User: The target is a NUDIX domain-containing protein from a Chloroflexota bacterium. Its site combines a cluster of glutamates, nonpolar strand residues and loops bearing aromatic rings.

The target sequence is: MWVQVAANVAVERDDGLLLVKLNYGPRSGRWALPGGLVEDDETTEAAARRETEEETGLRVELDGLLTTWMRPGFPVLVVIYRGRIVGGDLKPAPEEASDVAFFPRAELPPLAELAWPSTAHGVDTWRAFETPRP

The starting binder, a nanobody numbered sequentially along its chain, is: QVQLVESGGGLVQAGGSLRLSCAASGIISRINFEGWYRQAPGKERELVAGIRLDRGTTYYADSVKGRFTISRDNAKNTVYLQMNSLKPEDTAVYYCAASDSKSGLNIYWGQGTQVTVSS

Folding the sequences together gives this model.
């Protein structure tokens, strides 16, 4: 069996989540997690960091796996990491995104404004994962 | 954007052959995967055969291995599905699909072509 792998990152800062507003494809104008397809000779972690920097200008380190998404008959497995900023300057890549922004947990975009079911799953999981700390 | 147009479906007797074609147009430089899906009435759409454009790697569902062959004519931006030794259970609407090279999650679909295999 052969599947493509996409690696995405829930990049968090304070109590906010980084999303990118797509400017291409049938879901243009909707928000997605930064990430993209894993290339040959590349780990999922490397792809996650590379795609995040390409799309947002931010260098990130990964803090572990958040979740995965897959559905039967769909030839892509989505791997979603948690990440934190270690450098760079927030800036949308003009060929891929019209905007990048951190969304506070209480102000996350509604389902209709999210690009893909994998995005919705990642956002929902991130929201639940960061329950209030003592 | 990417547009996909299927052709080649029809009615055929069991044991016969059909060749499906899928012509792609538009911004095709952003496509890295093309495939054929099928959907029989009351069933979910399933991937039947696929081809990775950058490597030429092919995939086949177990139910069609040895009977179906996917191929691509890069000059015409056309993907083919040669279907041999057809069975009544191959009866379905066949869809061409393509996915983008960046996310893999933008799936472009053709409108489908009916394949009916009579016993």
């Amino acid at each position: 069996m052969w599947v493509q792998v996409a690696a995405n990152v829930a990049v968090e800062r304070d109590d906010g989540l980084l999303l990118v507003k797509l400017n291409y494809g049938p879901r243009s104008g909707r928000w997605a997690l930064p990430g993209g397809l894993v290339e040959d000779d590349e780990t999922t972690e490397a792809a996650a960091r590379r795609e995040t920097e390409e799309e947002t200008g931010l260098r990130v380190e990964l803090d572990g796996l958040l979740t995965t998404w897959m559905r039967p008959g769909f030839p892509v497995l989505v791997v979603i990491y948690r990440g934190r900023i270690v450098g760079g300057d927030l800036k949308p890549a003009p060929e891929e995104a019209s905007d990048v922004a951190f969304f506070p947990r209480a102000e996350l975009p509604p389902l209709a404004e999210l690009a893909w079911p994998s995005t919705a799953h990642g956002v929902d999981t991130w929201r639940a994962f960061e329950t209030p700390r003592p | 954007q990417v547009q996909l147009v299927e052709s080649g479906g029809g009615l055929v007797q069991a044991g016969g052959s059909l060749r499906l074609s899928c012509a792609a147009s538009g911004i095709i430089s952003r496509i890295n995967f093309e495939g054929w899906y099928r959907q029989a009435p009351g069933k979910e759409r399933e991937l039947v055969a696929g081809i990775r454009l950058d490597r030429g790697t092919t995939y086949y569902a177990d139910s069609v291995k040895g009977r179906f062959t996917i191929s691509r004519d890069n000059a015409k931006n056309t993907v083919y599905l040669q279907m041999n030794s057809l069975k009544p259970e191959d009866t379905a609407v066949y869809y061409c699909a393509a996915s983008d090279s960046k996310s893999g999650l933008n799936i472009y679909w053709g409108q489908g072509t009916q394949v009916t295999v009579s016993s």

How should I read the trials?

Advisor: Every structure and shift in binding here is a computational prediction rather than an observation. Each trial is compared with the reference, the best design so far. Changed residues are the binder's, and their contact partners are the target's.

User: The first trial is Arg52Gln + Asn106Met. Arg52 forms a salt bridge with Asp40, while Asn106 touches Pro26 and hydrogen-bonds to Trp116. What happens?

Advisor: The pair is disfavored by the calculation. Gln52 rests on Trp2, and Met106 lies across Tyr24, Gly25, Pro26 and Trp116. That packing apparently cannot repay the lost salt bridge and hydrogen bond.

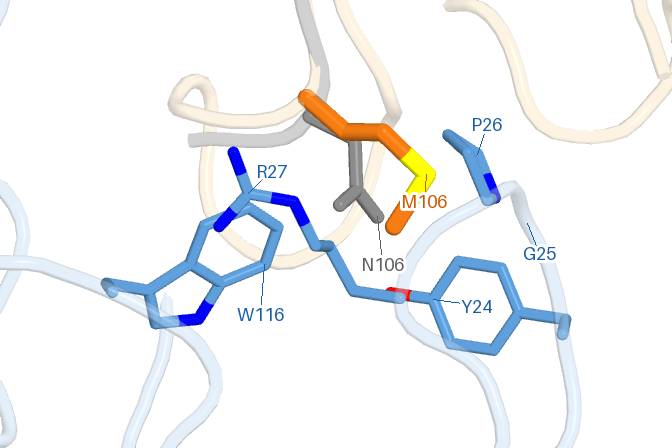
Asn106Met near target Tyr24, Pro26 and Trp116, with the old side chain gray, the new one orange and target residues blue. In every panel, a dashed line is a polar contact in that particular model; the text counts only contacts that most of the models share.

User: What about Arg55Lys + Tyr59Trp + Asp100Phe? Arg55 pairs with Asp40, Tyr59 grazes Trp2, and Asp100 brushes Tyr24 and Leu37.

Advisor: This design is predicted to bind far more weakly. No reliable binding arrangement emerges, so contacts cannot identify the cause.

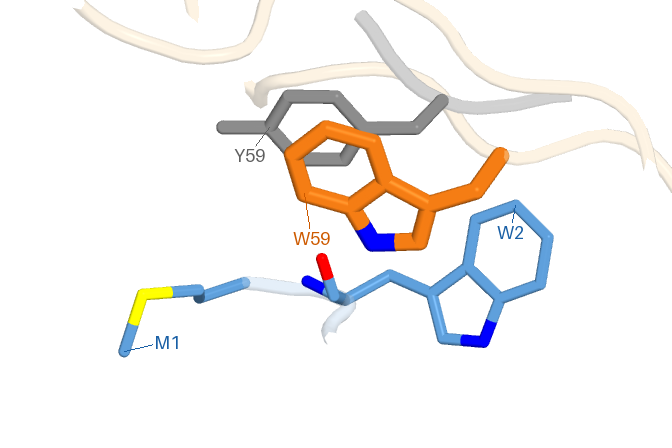
Tyr59Trp beside target Met1 and Trp2.

User: And Lys102His + Ser103Tyr? Lys102 forms salt bridges with Glu51, Glu54, Glu55 and Glu96, and Ser103 touches Trp116.

Advisor: The calculation strongly disfavors it and cannot place the binder reliably. Histidine, shorter and mostly neutral, probably serves the glutamates poorly, though tyrosine's bulk may also matter.

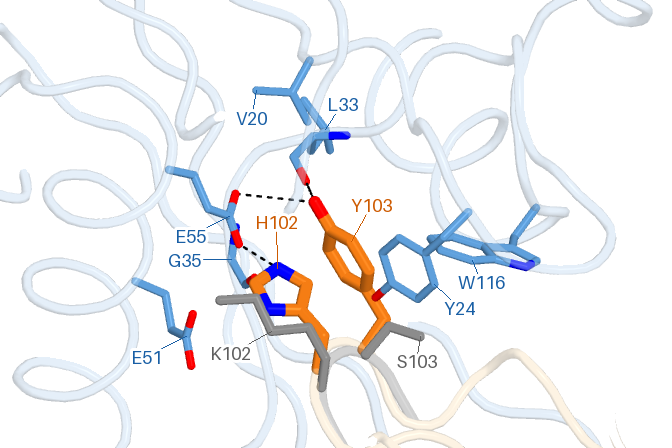
Lys102His + Ser103Tyr near target Glu51, Glu55 and Trp116.

User: Arg55Asp + Lys102Arg alters the partners of Asp40 and those glutamates. How does it fare?

Advisor: It is predicted to bind more weakly. Asp55 puts negative charge near Asp40. Arg102 retains a backbone hydrogen bond with Leu37 and adds one to Glu95's backbone, but forms a salt bridge only with Glu96. Its broad tip may fit the cluster less well than lysine's compact amine.

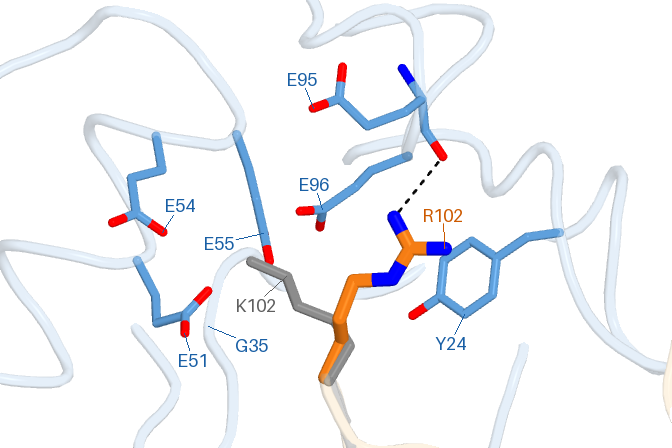
Lys102Arg among target Glu51, Glu54, Glu55, Glu95 and Glu96.

User: In Asn32Ser + Ser99Leu, Asn32 has no stable partner and Ser99 hydrogen-bonds to Gln4. What results?

Advisor: This pair is favored by the calculation and becomes the reference. Ser32 takes over the Gln4 bond, and Leu99 meets Phe74. Binder Tyr37, Thr57 and Trp109 gain contacts with Gly73, Trp2 and Phe74 respectively, although binder Arg52 loses its salt bridge and Leu105 some packing. Covering an aromatic ring while keeping Gln4 bonded plausibly helps.

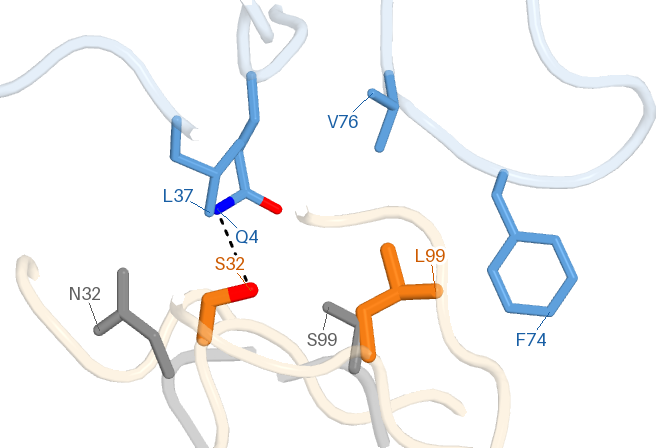
Asn32Ser + Ser99Leu near target Gln4 and Phe74.

User: How about Arg52Asn + Leu99Ser + Ser103Ala? Arg52 now touches Trp2 and Gln4, Leu99 touches Phe74, and Ser103 touches Trp116.

Advisor: It is predicted to bind much more weakly, with no dependable placement. All three side chains shrink, so lost packing is a possible cause.

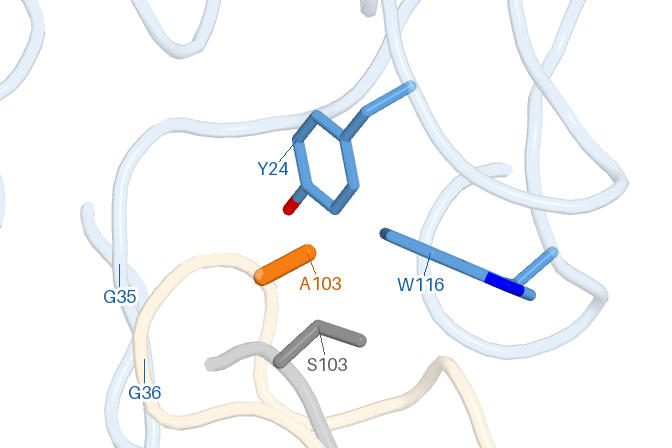
Ser103Ala near target Tyr24 and Trp116.

User: Consider Phe33Trp + Arg52Ser + Asn106Leu. Phe33 lies against Trp2 and Pro75, Arg52 against Trp2 and Gln4, and Asn106 bonds to Trp116.

Advisor: The combination is strongly disfavored by the calculation, and its geometry is uncertain. Leucine's side chain cannot hydrogen-bond, but no single change can be blamed.

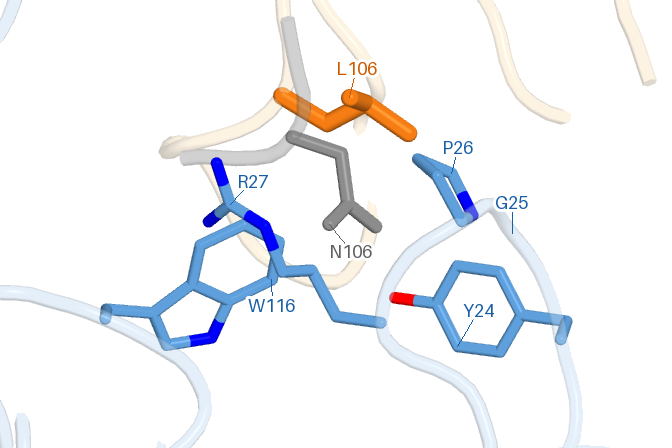
Asn106Leu beside target Pro26 and Trp116.

User: What of Arg55Lys + Asn106Ser + Tyr108Glu? Arg55 pairs with Asp40, Asn106 bonds to Trp116, and Tyr108 leans on Pro26.

Advisor: Much weaker binding is predicted, without a trustworthy complex. Aromatic rings stack well on proline, so a charged glutamate may be part of the problem.

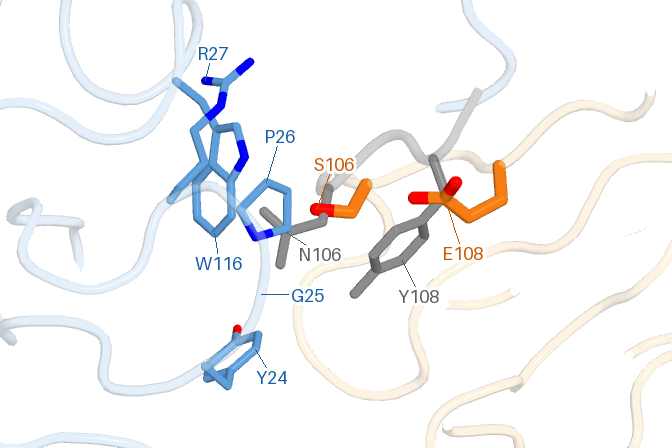
Asn106Ser + Tyr108Glu near target Pro26, Arg27 and Trp116.

User: And Thr57Ser + Ile107Val? Thr57 contacts Trp2, while Ile107 contacts Arg71 and Phe74.

Advisor: Predicted binding is about the same, so the reference stays. Ser57 still meets Trp2, and Val107 keeps Phe74 but loses Arg71. The trimmed methyl groups seem to contribute little.

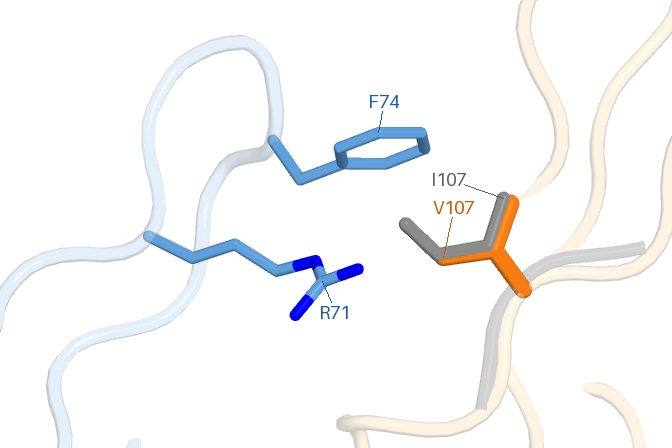
Ile107Val beside target Arg71 and Phe74.

User: Take Asp54Gly + Arg55Asp + Thr57Ser. Asp54 sits near the like-charged Asp40, Arg55 pairs with Asp40, and Thr57 touches Trp2.

Advisor: This design is predicted to bind more tightly and becomes the reference. Gly54 and Asp55 have no lasting contacts, while Ser57 hydrogen-bonds to Trp2. Binder Arg52 regains Asp40, and Leu105 regains Phe74 and Val76. Relief of repulsion may contribute: Asp54 is gone, and Asp55 does not crowd Asp40 as it does in the earlier trial. No change is isolated, however.

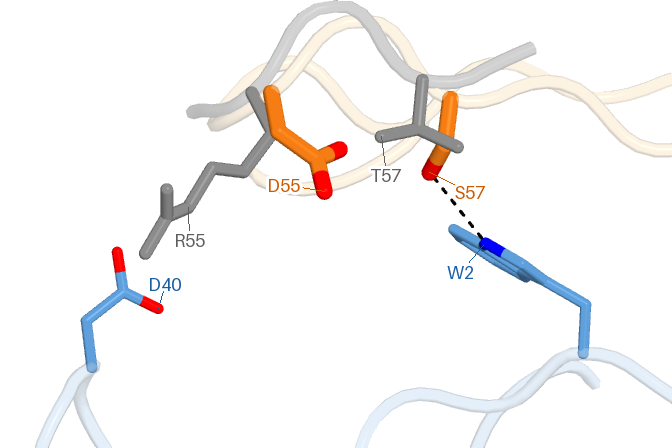
Arg55Asp + Thr57Ser near target Trp2 and Asp40.

User: What does Phe33Tyr + Arg52Gln + Lys102Val do? Phe33 touches Trp2 and Pro75; Arg52 reaches Trp2, Gln4 and Asp40; Lys102 engages the glutamates.

Advisor: The calculation heavily disfavors it and finds no convincing fit. Removing two positive charges that face acidic residues is a likely cost.

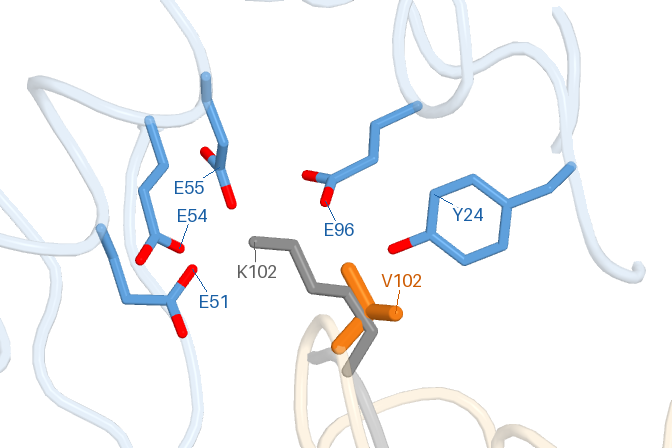
Lys102Val among target Glu51, Glu54, Glu55 and Glu96.

User: And Ser32Arg + Ser101Gly + Leu105Ile? Ser32 bonds to Gln4, Ser101 skims Leu37, and Leu105 nestles among Phe74, Val76, Val78 and Trp116.

Advisor: It is predicted to bind far more weakly. Arg32 trades Gln4 for Leu37 and a salt bridge with Glu39, and Gly101 makes only glancing contacts. Ile105 keeps just Val76 and Trp116, losing a backbone hydrogen bond to the latter, and binder Leu99 leaves Phe74. The new contacts apparently cannot offset a loosened hydrophobic patch.

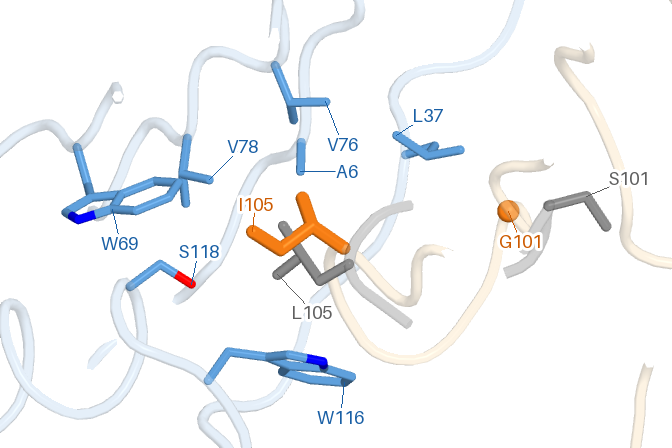
Ser101Gly + Leu105Ile near target Leu37, Val76, Val78 and Trp116.

User: How does Arg52Trp + Gly104Tyr fare? Arg52 contacts Trp2, Gln4 and Asp40, and Gly104 lightly brushes Leu37, Phe74 and Val76.

Advisor: It is strongly disfavored by the calculation, with the binder's position unresolved. Tryptophan cannot form the salt bridge, and tyrosine may not fit in glycine's space.

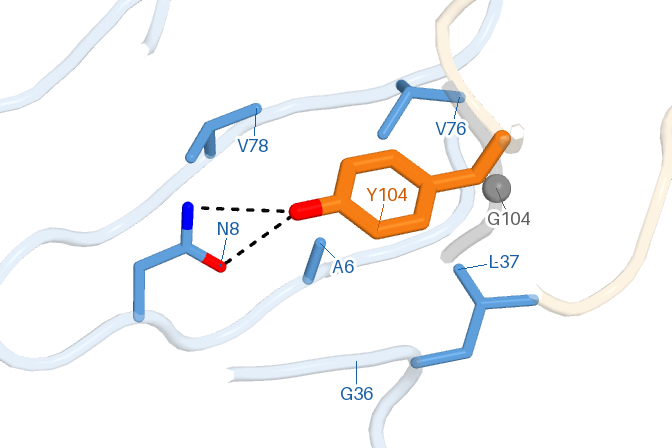
Gly104Tyr near target Leu37, Val76 and Val78.

User: What about Phe33Leu + Gly104Ile + Tyr108Ala? Phe33 rests on Trp2 and Pro75, Gly104 has those same light contacts, and Tyr108 covers Pro26.

Advisor: This variant is predicted to bind much more weakly and yields no reliable structure. Losing two rings could matter, as could crowding at position 104.

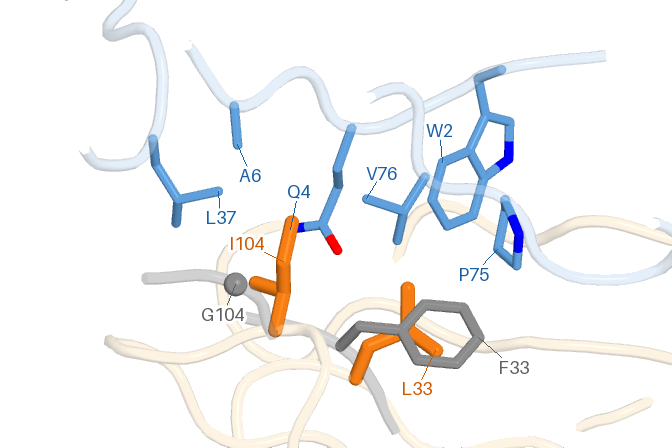
Phe33Leu + Gly104Ile near target Trp2, Leu37, Pro75 and Val76.

User: In Ser32Asp + Leu99Trp, Ser32 bonds to Gln4 and Leu99 touches Phe74 and Pro75. What is predicted?

Advisor: The calculation disfavors it by a wide margin. Asp32 scarcely reaches Gln4, Trp99 keeps only Pro75, and binder Phe33 loses Pro75. The larger ring may displace its neighbor while abandoning Phe74.

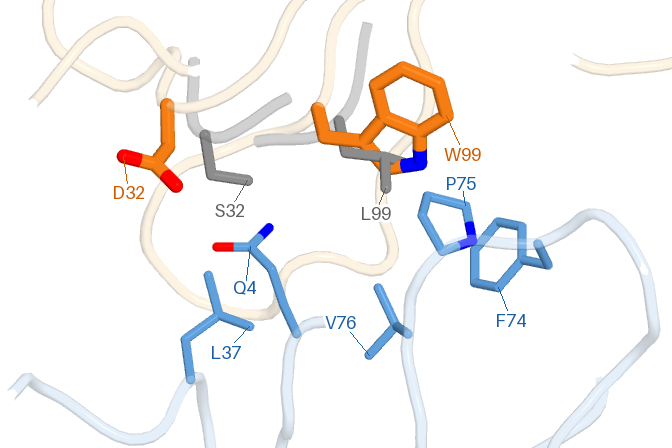
Ser32Asp + Leu99Trp near target Gln4, Phe74 and Pro75.

User: And Phe33Leu + Tyr108Arg? Phe33 contacts Trp2 and Pro75, and Tyr108 contacts Pro26.

Advisor: Far weaker binding is predicted, with no settled arrangement. Both changes remove a ring lying against a proline, which may explain it.

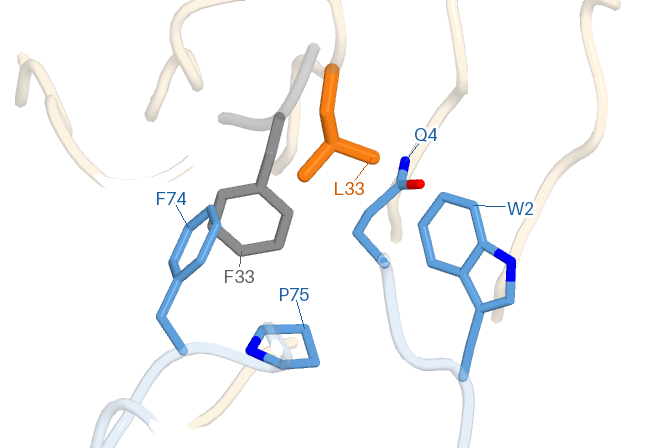
Phe33Leu near target Trp2, Phe74 and Pro75.

User: What about Ile31Leu + Phe33Trp? Ile31 has no consistent partner, and Phe33 contacts Trp2 and Pro75.

Advisor: The pair is favored by the calculation and becomes the reference. Leu31 still lacks a partner, Trp33 lies against Phe74 and Pro75, and binder Arg52 loses Gln4. The broader ring may cover that loop better, though Leu31 could contribute indirectly. The earlier loss with Phe33Trp may therefore reflect the changes accompanying it.

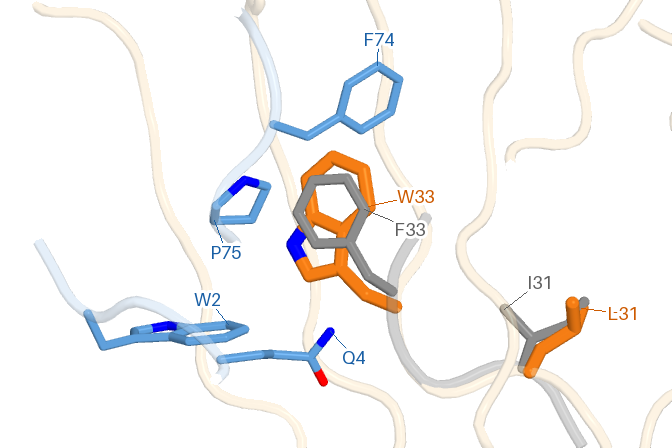
Ile31Leu + Phe33Trp near target Trp2, Phe74 and Pro75.

User: Which design is best overall?

Advisor: The one carrying Ile31Leu + Asn32Ser + Phe33Trp + Asp54Gly + Arg55Asp + Thr57Ser + Ser99Leu. It is predicted to bind far more tightly than the start, with a confidently modelled interface.

Its sequence is: QVQLVESGGGLVQAGGSLRLSCAASGIISRLSWEGWYRQAPGKERELVAGIRLGDGSTYYADSVKGRFTISRDNAKNTVYLQMNSLKPEDTAVYYCAALDSKSGLNIYWGQGTQVTVSS

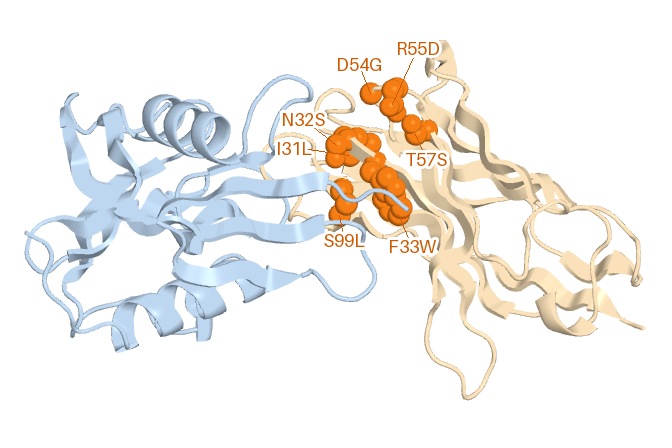
The whole final complex, with the target pale blue, the binder pale orange and side chains differing from the start as orange spheres.

User: What does this target want from a binder?

Advisor: The predictions favor a CDR3 loop with Lys102 in the glutamate cluster, a small Gly104, and Leu105 against target Val78 and Trp116. Binder Ser103 and the hydrogen-bonding Asn106 also meet Trp116, while aromatic Tyr108 covers target Pro26. Hydrophobic Leu99 and Trp33 suit the target's Phe74 loop, small polar Ser32 suits Gln4, and positive Arg52 suits Asp40.

Because the changes come in groups, these preferences are inferences. The predictions argue against replacing binder Lys102, even with arginine, adding bulk at 104, removing the rings at 33 and 108, or holding negative charge close to target Asp40.